The target is a DUF2187 domain-containing protein from Bacillota: MGQIVEFTMEREGLVKEGDRVELKEDCASTMSGQMYYYTIKDAIAMSSNLKRPLKKLSGTVIKVEPQISIYMVSVEIDEE

The starting binder is an antibody Fv: VH: QVQLQESGPGLVKPSETLSLTCTVSGFSVSDYYLHWVRQAPGKGLEWLGVINYKGKTAYNTPFTSRLTISVDTSKNQFSLKLSSVTAADTAVYYCARFQDLVLAHWGQGTLVTVSS VL: EIVLTQSPDFQSVTPKEKVTITCRASQSSIFGFHWYQQKPDQSPKLLIKHVSELESGIPSRFSGSGSGTDFTLTINSLEAEDAATYYCQQQYRDPITFGQGTKLEIK

A model of the two together, with the target as the first chain:
């Protein structure tokens, strides 16, 4: 089972459970060093910061949960 | 060009309903999540609530019994009604558009004073 | 609800100085963290989105950083027009909350 990464997504229906997605990697500077975050550009979705970069930039959407003002998306990252 | 503009009465009596309209241009109210935020004089920003493109609303907890946000797609407007107002509701009221996971576009704001 | 506490509340600054404003969240806020500038009688203006991304049209002297509970806005070389109140904001967990503001004035 691959690593699961959470994203916040702007609106309903941009991705669905079962969708294959591609990720864009970016860096953010922090007080404790570099952090990596990822976007699903077509979904208007951003991940949490990660201390280590992902080894694969693709995965499968396994869950979409509505919140009040945004949606939480879980993606299982492909294994090496 | 994206624009949002608040309008409504600048003076409201206590216990009455504050009613504001946000008129937008450069986009359709049915395509975005739309928010109301207010700022009491000399104070910080306070989120009131949101309406999504399907007309579903969510309100900040202190306002759930008094606040109604609605949309009128034919006029490209969305609106705020806040019932049973007191002096504590005196504020500048802003409408804002949610885009790219952030409130990027704001109206100029309109001051509403609650006074006898 | 996530409380955002800014520091300092007020700072008198000289042009060309490096200015640092901090914002601490009461819970871990991983993303959905933004900075706004507000001048008197104006609406808030988005400066930094998603912790560190500069909004289009904002001068590169502005930068943002942070993770977890600690976030920072930096103005590398202050200009006179940067005198304003600055707010941090989170939208990781509802309700949306803002910091209390940091007012910068020019000496």
């Amino acid at each position: 089972m691959g690593q699961i990464v959470e994203f916040t997504m702007e609106r309903e229906g941009l991705v669905k459970e079962g969708d294959r997605v591609e990720l864009k990697e970016d860096c953010a500077s922090t007080m404790s060093g570099q952090m990596y975050y990822y976007t699903i550009k077509d979904a208007i979705a951003m991940s949490s910061n990660l201390k280590r970069p992902l080894k694969k930039l693709s995965g499968t959407v396994i869950k979409v949960e509505p919140q009040i003002s945004i949606y939480m998306v879980s993606v299982e990252i492909d294994e090496e | 060009q994206v624009q949002l503009q608040e309008s409504g009465p600048g003076l409201v009596k206590p216990s009455e309903t504050l009613s504001l309209t946000c008129t937008v241009s450069g986009f359709s109210v049915s395509d975005y999540y739309l928010h109301w935020v207010r700022q009491a004089p000399g104070k910080g920003l306070e989120w009131l609530g949101v309406i999504n493109y399907k007309g579903k609303t969510a309100y900040n907890t202190p306002f759930t019994s008094r606040l109604t946000i609605s949309v009128d797609t034919s006029k490209n407007q969305f609106s705020l009604k806040l019932s049973s107002v007191t002096a504590a509701d005196t504020a500048v009221y802003y409408c804002a558009r949610f885009q790219d996971l952030v409130l990027a576009h704001w109206g100029q704001g309109t001051l509403v004073t609650v006074s006898s | 609800e996530i409380v955002l506490t800014q520091s300092p509340d007020f700072q008198s600054v000289t042009p060309k100085e490096k200015v640092t404003i901090t914002c601490r969240a009461s819970q871990s806020s991983i993303f959905g963290f933004h900075w706004y500038q507000q001048k008197p009688d104006q609406s808030p203006k988005l400066l930094i989105k998603h912790v560190s991304e500069l909004e289009s049209g904002i001068p590169s002297r502005f930068s943002g950083s942070g993770s977890g509970t600690d976030f920072t806005l930096t103005i590398n070389s202050l200009e006179a027009e940067d005198a304003a109140t600055y707010y941090c904001q989170q939208q990781y967990r509802d309700p949306i909350t803002f910091g209390q503001g940091t007012k910068l004035e020019i000496k």

Numbering runs sequentially along each chain. Binder residues are marked heavy or light, and unmarked residues are the target's. All structures and binding effects here are computed, not measured.

The site spans strands and loops. Heavy CDR3 lies against T8 to E10 and the hydrophobic stretch I44 to M46, while the other heavy loops reach R11 and E12. The light chain meets M46, S48 and N49, and both chains contact the loop from Q67 to I70. Each variant is built on the reference, the best design so far.

Heavy Y33N replaces a tyrosine that rests on R11 and hydrogen-bonds to Y71. The variant should bind far more tightly than the starting design, by prediction, and becomes the reference. The asparagine bonds to the S69 backbone, while heavy N52 and heavy K56 gain contact with I68. The smaller side chain probably lets this target loop settle closer.

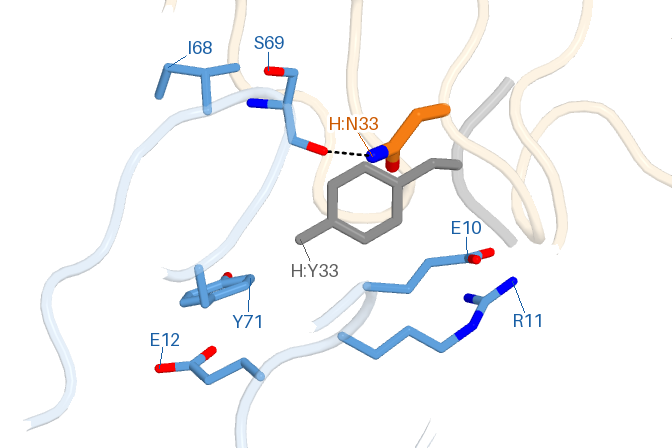
Heavy Y33N is shown near R11, S69 and Y71, with the old side chain gray, the new one orange and target residues blue. Dashes in these pictures mark polar contacts in a single prediction; the text goes by what most predictions agree on, which may be fewer bonds.

Heavy L101K + light S52M + light D94L changes a leucine contacting T8 to E10 and I44 to M46, a serine grazing A28, and an aspartate hydrogen-bonded to Q67, I68 and S69. This is a large predicted loss for binding. The methionine gains packing on A28 and Y37, but the lysine leaves the hydrophobic stretch and light L94 forms no hydrogen bonds. Either mismatch could be responsible.

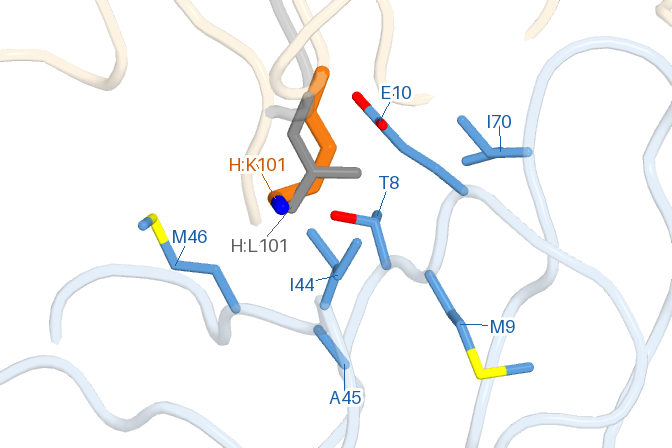
Heavy L101K is shown with T8 to E10 and I44 to M46.

In heavy Y53R + light F31Y + light Q91R, the original tyrosine contacts R11 and E12, the phenylalanine touches E6 to T8, S47, S48 and M72, and the glutamine skims I70. Modelled affinity is compromised. Light R91 packs against I70, but light Y31 keeps only S48, and heavy R53 puts a positive charge beside R11, which may repel it.

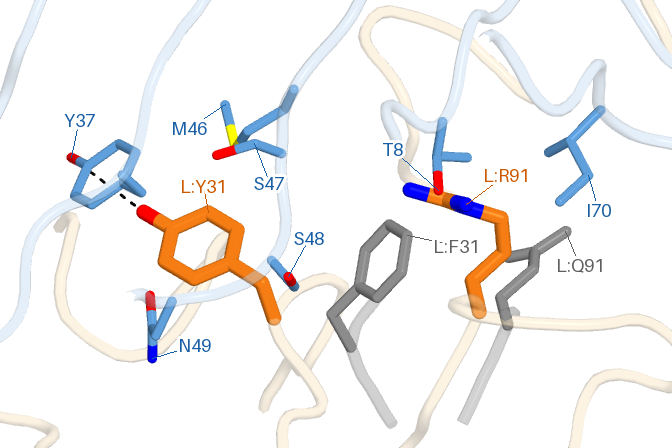
Light F31Y + light Q91R appears with T8, S48 and I70.

Heavy Y53L + light F31H + light Q91M alters the same three residues. The variant is expected to bind about as well as the reference, which stays. The leucine still covers R11, the histidine keeps T8, S47 and S48, and the methionine makes little contact. The tyrosine's bond to E12 seems dispensable in this combination.

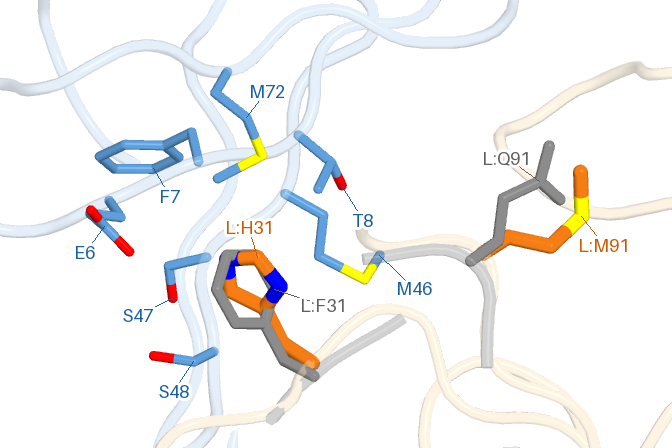
Light F31H + light Q91M appears with T8, S47 and S48.

Light G32L + light E53T + light R93Y replaces a glycine without steady contact, a glutamate grazing Y37, and an arginine that pairs with E65 and touches Q67. The set is a predicted gain for binding and is carried forward. The leucine reaches T8, the threonine hydrogen-bonds to Y37, and the tyrosine lies against Q67 and M72. Added packing may outweigh the lost salt bridge.

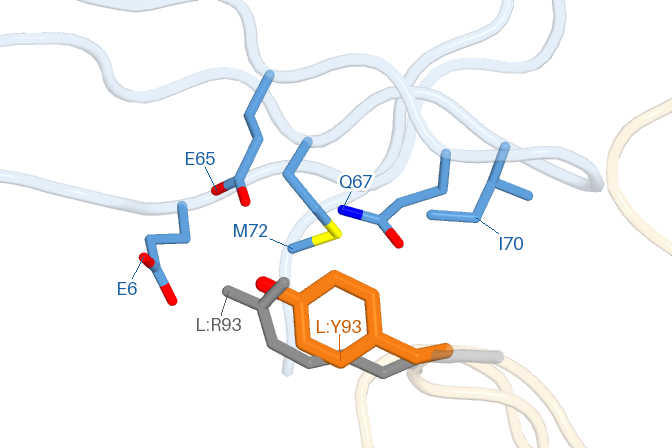
Light R93Y is shown beside E65, Q67 and M72.

Light I30S + light P95V + light I96W changes one residue brushing S48 and two with no lasting contact. Computed affinity is improved, making this the new reference. The tryptophan both packs against S69 and hydrogen-bonds to it, and light Y93 and light D94 gain bonds to that loop. The serine and valine touch little or nothing, so the tryptophan is a plausible contributor, though never isolated.

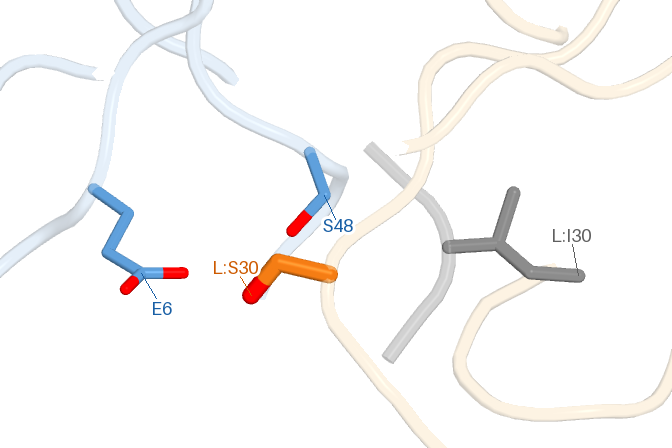
Light I30S is shown near E6 and S48, with the old binder laid onto the new pose.

Heavy F98Y + heavy Q99H + heavy L101W alters a ring against E10 and I70, a glutamine grazing E10, and the leucine on the hydrophobic stretch. The variant is predicted to bind far less tightly than the reference. The histidine bonds to E10, but the tyrosine loses I70, and the tryptophan keeps I44 to M46 while giving up M9 and E10. The larger residues may fit poorly.

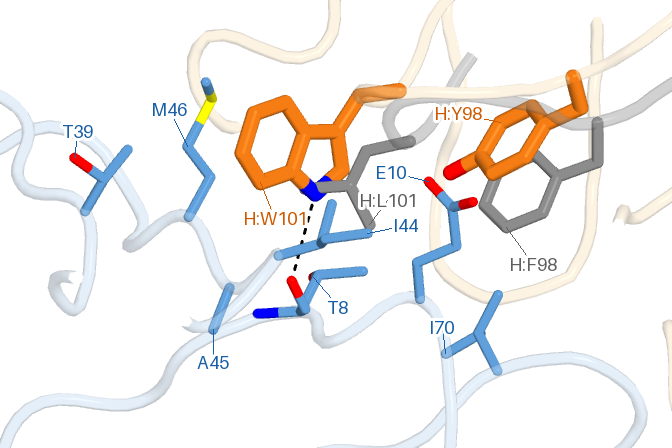
Heavy F98Y + heavy L101W appears with T8, E10, M46 and I70.

Light F31Y + light L32F + light D94L replaces a ring now only brushing S48, a leucine on T8 and M46, and the aspartate bonded to I68 and S69. It is a large computed loss for binding. The tyrosine has no steady contact, the phenylalanine misses M46, and light L94 merely leans on I68. The missing hydrogen bonds probably contribute.

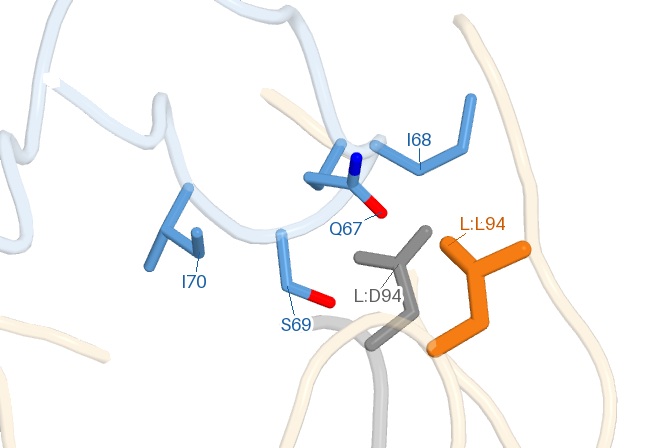
Light D94L is shown against Q67 to I70.

In heavy T57M + light H50N + light Y93I, the threonine skims I68, the histidine touches M46, and the tyrosine contacts Q67, S69 and M72. Predicted affinity is roughly conserved, and the reference stays. The methionine remains peripheral, the asparagine adds Y37 and S47, and the isoleucine keeps the tyrosine's contacts, suggesting that they need no aromatic ring.

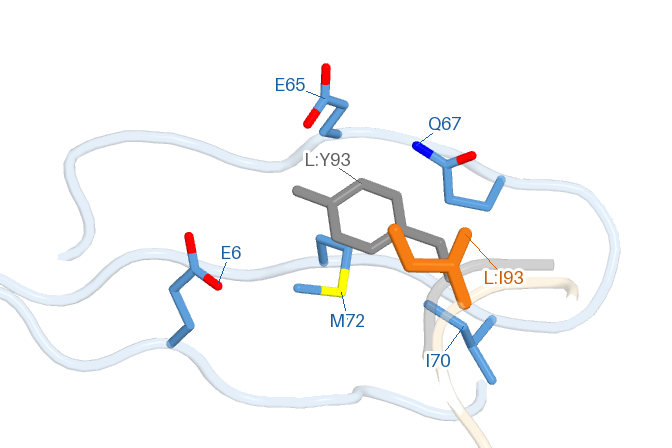
Light Y93I is shown beside Q67 and M72.

Heavy Q99I changes a glutamine in marginal contact with E10. The variant is expected to bind less tightly than the reference. The isoleucine is equally marginal, while light Y93 trades its bond to S69 for one to E6. The local contacts do not explain the result.

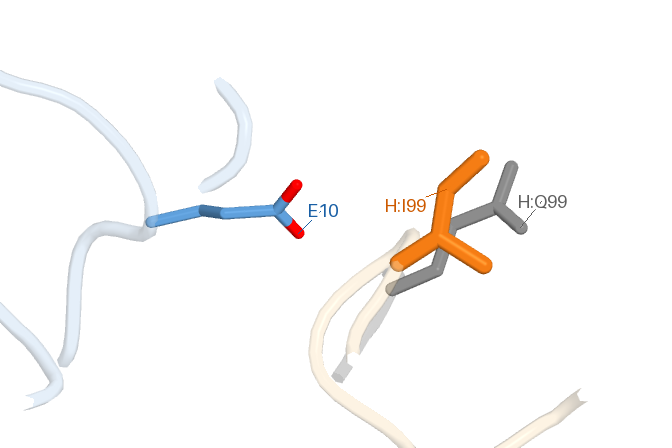
Heavy Q99I is shown with E10.

Heavy N52D + heavy Y53L + light D94S replaces residues hydrogen-bonded to I68, to E12 and Y71, and to I68 and S69, respectively. This is a large modelled loss for binding. Heavy D52 shifts to S69, the leucine scarcely reaches R11, and the serine keeps only the I68 bond. Since heavy Y53L is tolerated in an earlier combination, disturbed bonding around I68 and S69 seems the likelier cause.

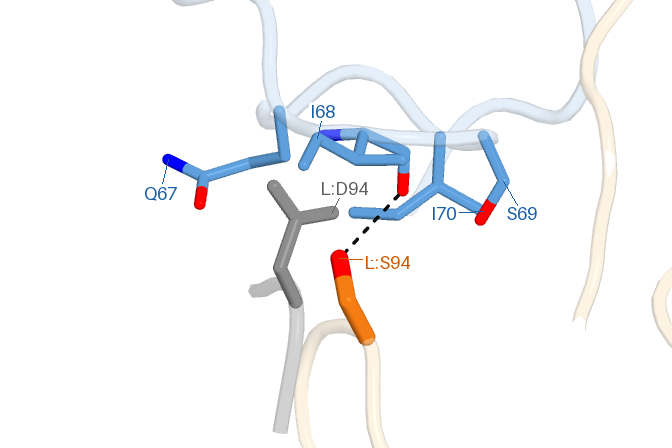
Light D94S is shown against Q67 to I70.

Heavy F98M removes the ring lying against E10 and I70. Introduced into the binder, it gives a lower predicted affinity. Methionine keeps E10 but loses I70, and heavy N33 loses its bond to S69. Tyrosine here also loses I70, so phenylalanine's particular shape probably suits the gap.

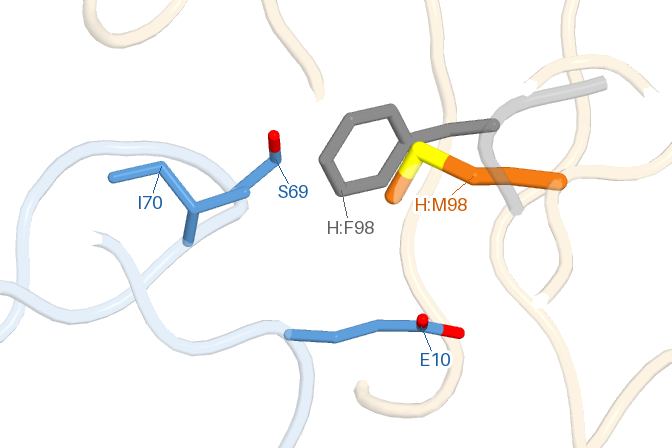
Heavy F98M appears with E10, S69 and I70.

Heavy Y53D + heavy D100F + light W96T changes the tyrosine on R11, E12 and Y71, an aspartate whose backbone bonds to E10, and the tryptophan on S69. The variant is computed to bind far less tightly than the reference. The phenylalanine adds I44, but neither heavy D53 nor light T96 stays in contact. Removing two large rings likely leaves gaps.

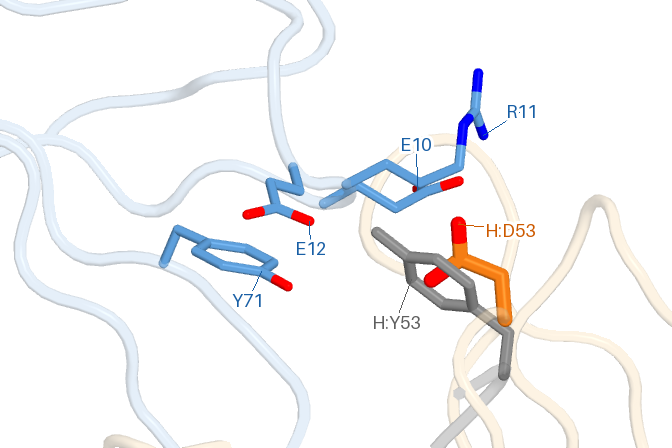
Heavy Y53D appears with R11, E12 and Y71.

Heavy N33V + light L32G + light Y93R replaces the asparagine bonded to S69, the leucine on T8 and M46, and the tyrosine on Q67 and M72. It is a predicted loss for binding. The arginine keeps those contacts and regains E65, but the valine touches S69 without bonding and the glycine loses contact. Those two changes may outweigh the restored salt bridge.

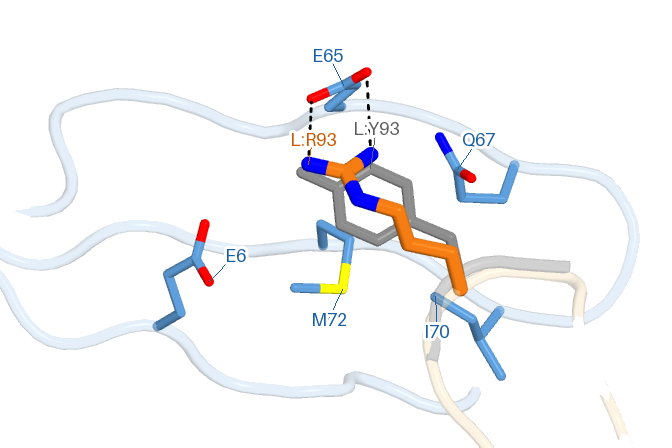
Light Y93R is shown beside E65, Q67 and M72.

Heavy D100E + light F31V + light T53E alters the aspartate beside E10 and residues now grazing S48 and Y37. Modelled affinity is compromised. Heavy E100 keeps the backbone bond, and the valine finds Y37, M46 and S47. Light E53 bonds to Y37 but approaches D26, where repulsion between the acids may contribute.

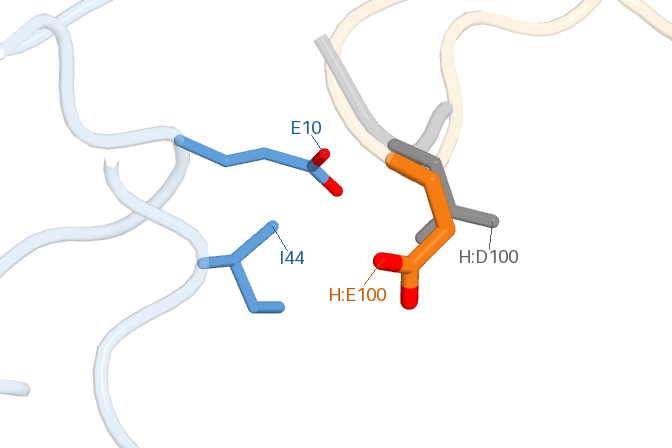
Heavy D100E is shown with E10 and I44.

Heavy Y32F + heavy D100F + light D94N replaces a tyrosine skimming R11, the aspartate beside E10, and the aspartate holding I68 and S69. The variant is expected to bind far less tightly than the reference. The new residues retain most contacts, and heavy F100 adds I44. Light Y93 and light W96 each lose an interaction with S69, but this hardly explains so large a drop.

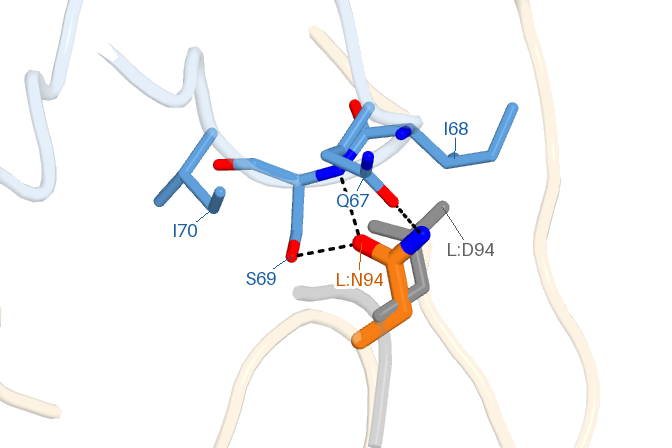
Light D94N is shown against Q67 to I70.

Heavy N33I exchanges the asparagine bonded to the S69 backbone for a branched hydrocarbon. It is a large predicted loss for binding. The isoleucine rests on E10, while heavy N52 and heavy K56 lose interactions with I68 and heavy F98 loses I70. A small polar residue here apparently helps position the whole target loop.

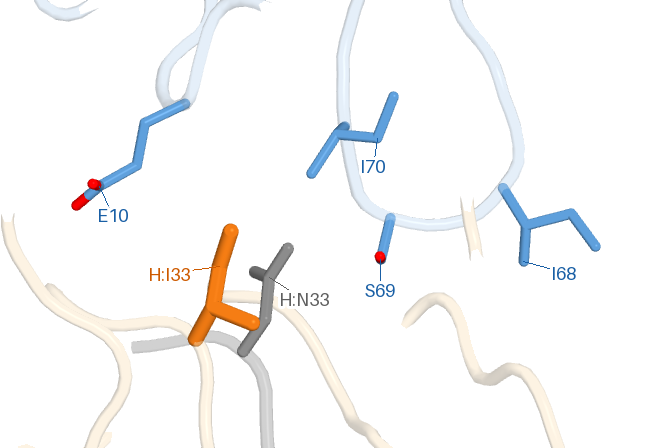
Heavy N33I appears with E10 and I68 to I70.

Heavy D100L removes a negative charge close to the negative E10. Computed affinity is reduced. The leucine keeps the backbone bond and adds I44, but heavy L101 loses T8 and light Y93 loses its bond to S69. Despite the like charges, aspartate may support a favorable loop shape.

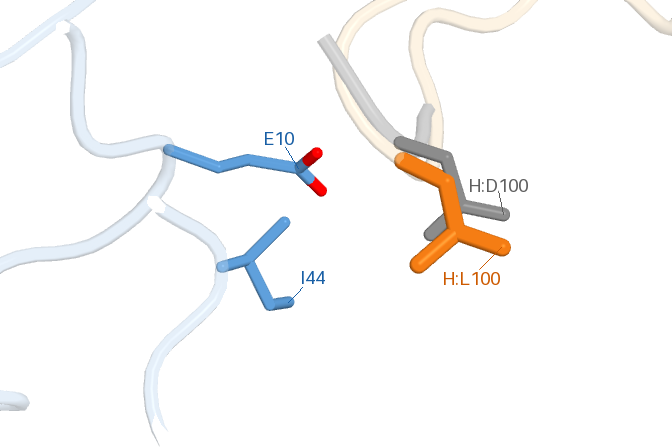
Heavy D100L is shown with E10 and I44.

The best design overall carries heavy Y33N and, in the light chain, I30S + G32L + E53T + R93Y + P95V + I96W. It is predicted to bind far more tightly than the starting binder.

Its sequence is: VH: QVQLQESGPGLVKPSETLSLTCTVSGFSVSDYNLHWVRQAPGKGLEWLGVINYKGKTAYNTPFTSRLTISVDTSKNQFSLKLSSVTAADTAVYYCARFQDLVLAHWGQGTLVTVSS VL: EIVLTQSPDFQSVTPKEKVTITCRASQSSSFLFHWYQQKPDQSPKLLIKHVSTLESGIPSRFSGSGSGTDFTLTINSLEAEDAATYYCQQQYYDVWTFGQGTKLEIK

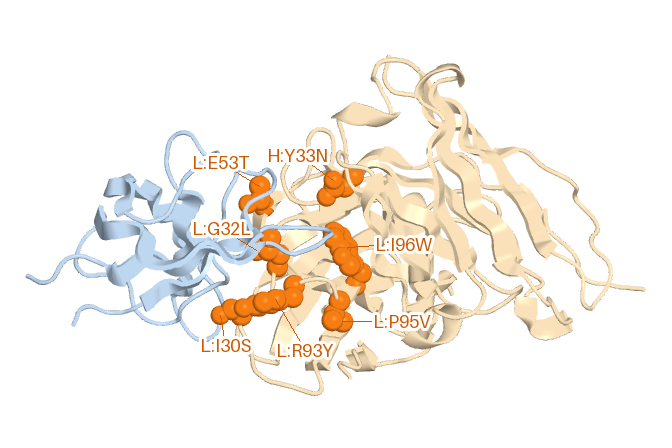
The final complex is shown with the target pale blue, the binder pale orange and side chains that differ from the start as orange spheres.

The predictions favor a binder that holds the Q67 to I70 loop with both chains. The clearest requirements, from single mutations, are small, polar heavy N33 at the S69 backbone and heavy F98 bridging E10 and I70. Combined mutations also point to hydrogen-bonding heavy N52 and light D94, and to bulky light W96. Nonpolar packing surrounds this center: heavy L101 on I44 to M46, light L32 on T8 and M46, heavy Y53 along R11, and tyrosine or isoleucine at light 93 against Q67 and M72.

The predictions disfavor bulky or hydrophobic residues at heavy 33, and replacing heavy Q99 or heavy D100 just because one looks idle and the other repelled. Every variant replacing light D94 or heavy L101 fares far worse, and those with a charge at heavy 53 also lose ground, although none of these mutations is tested alone.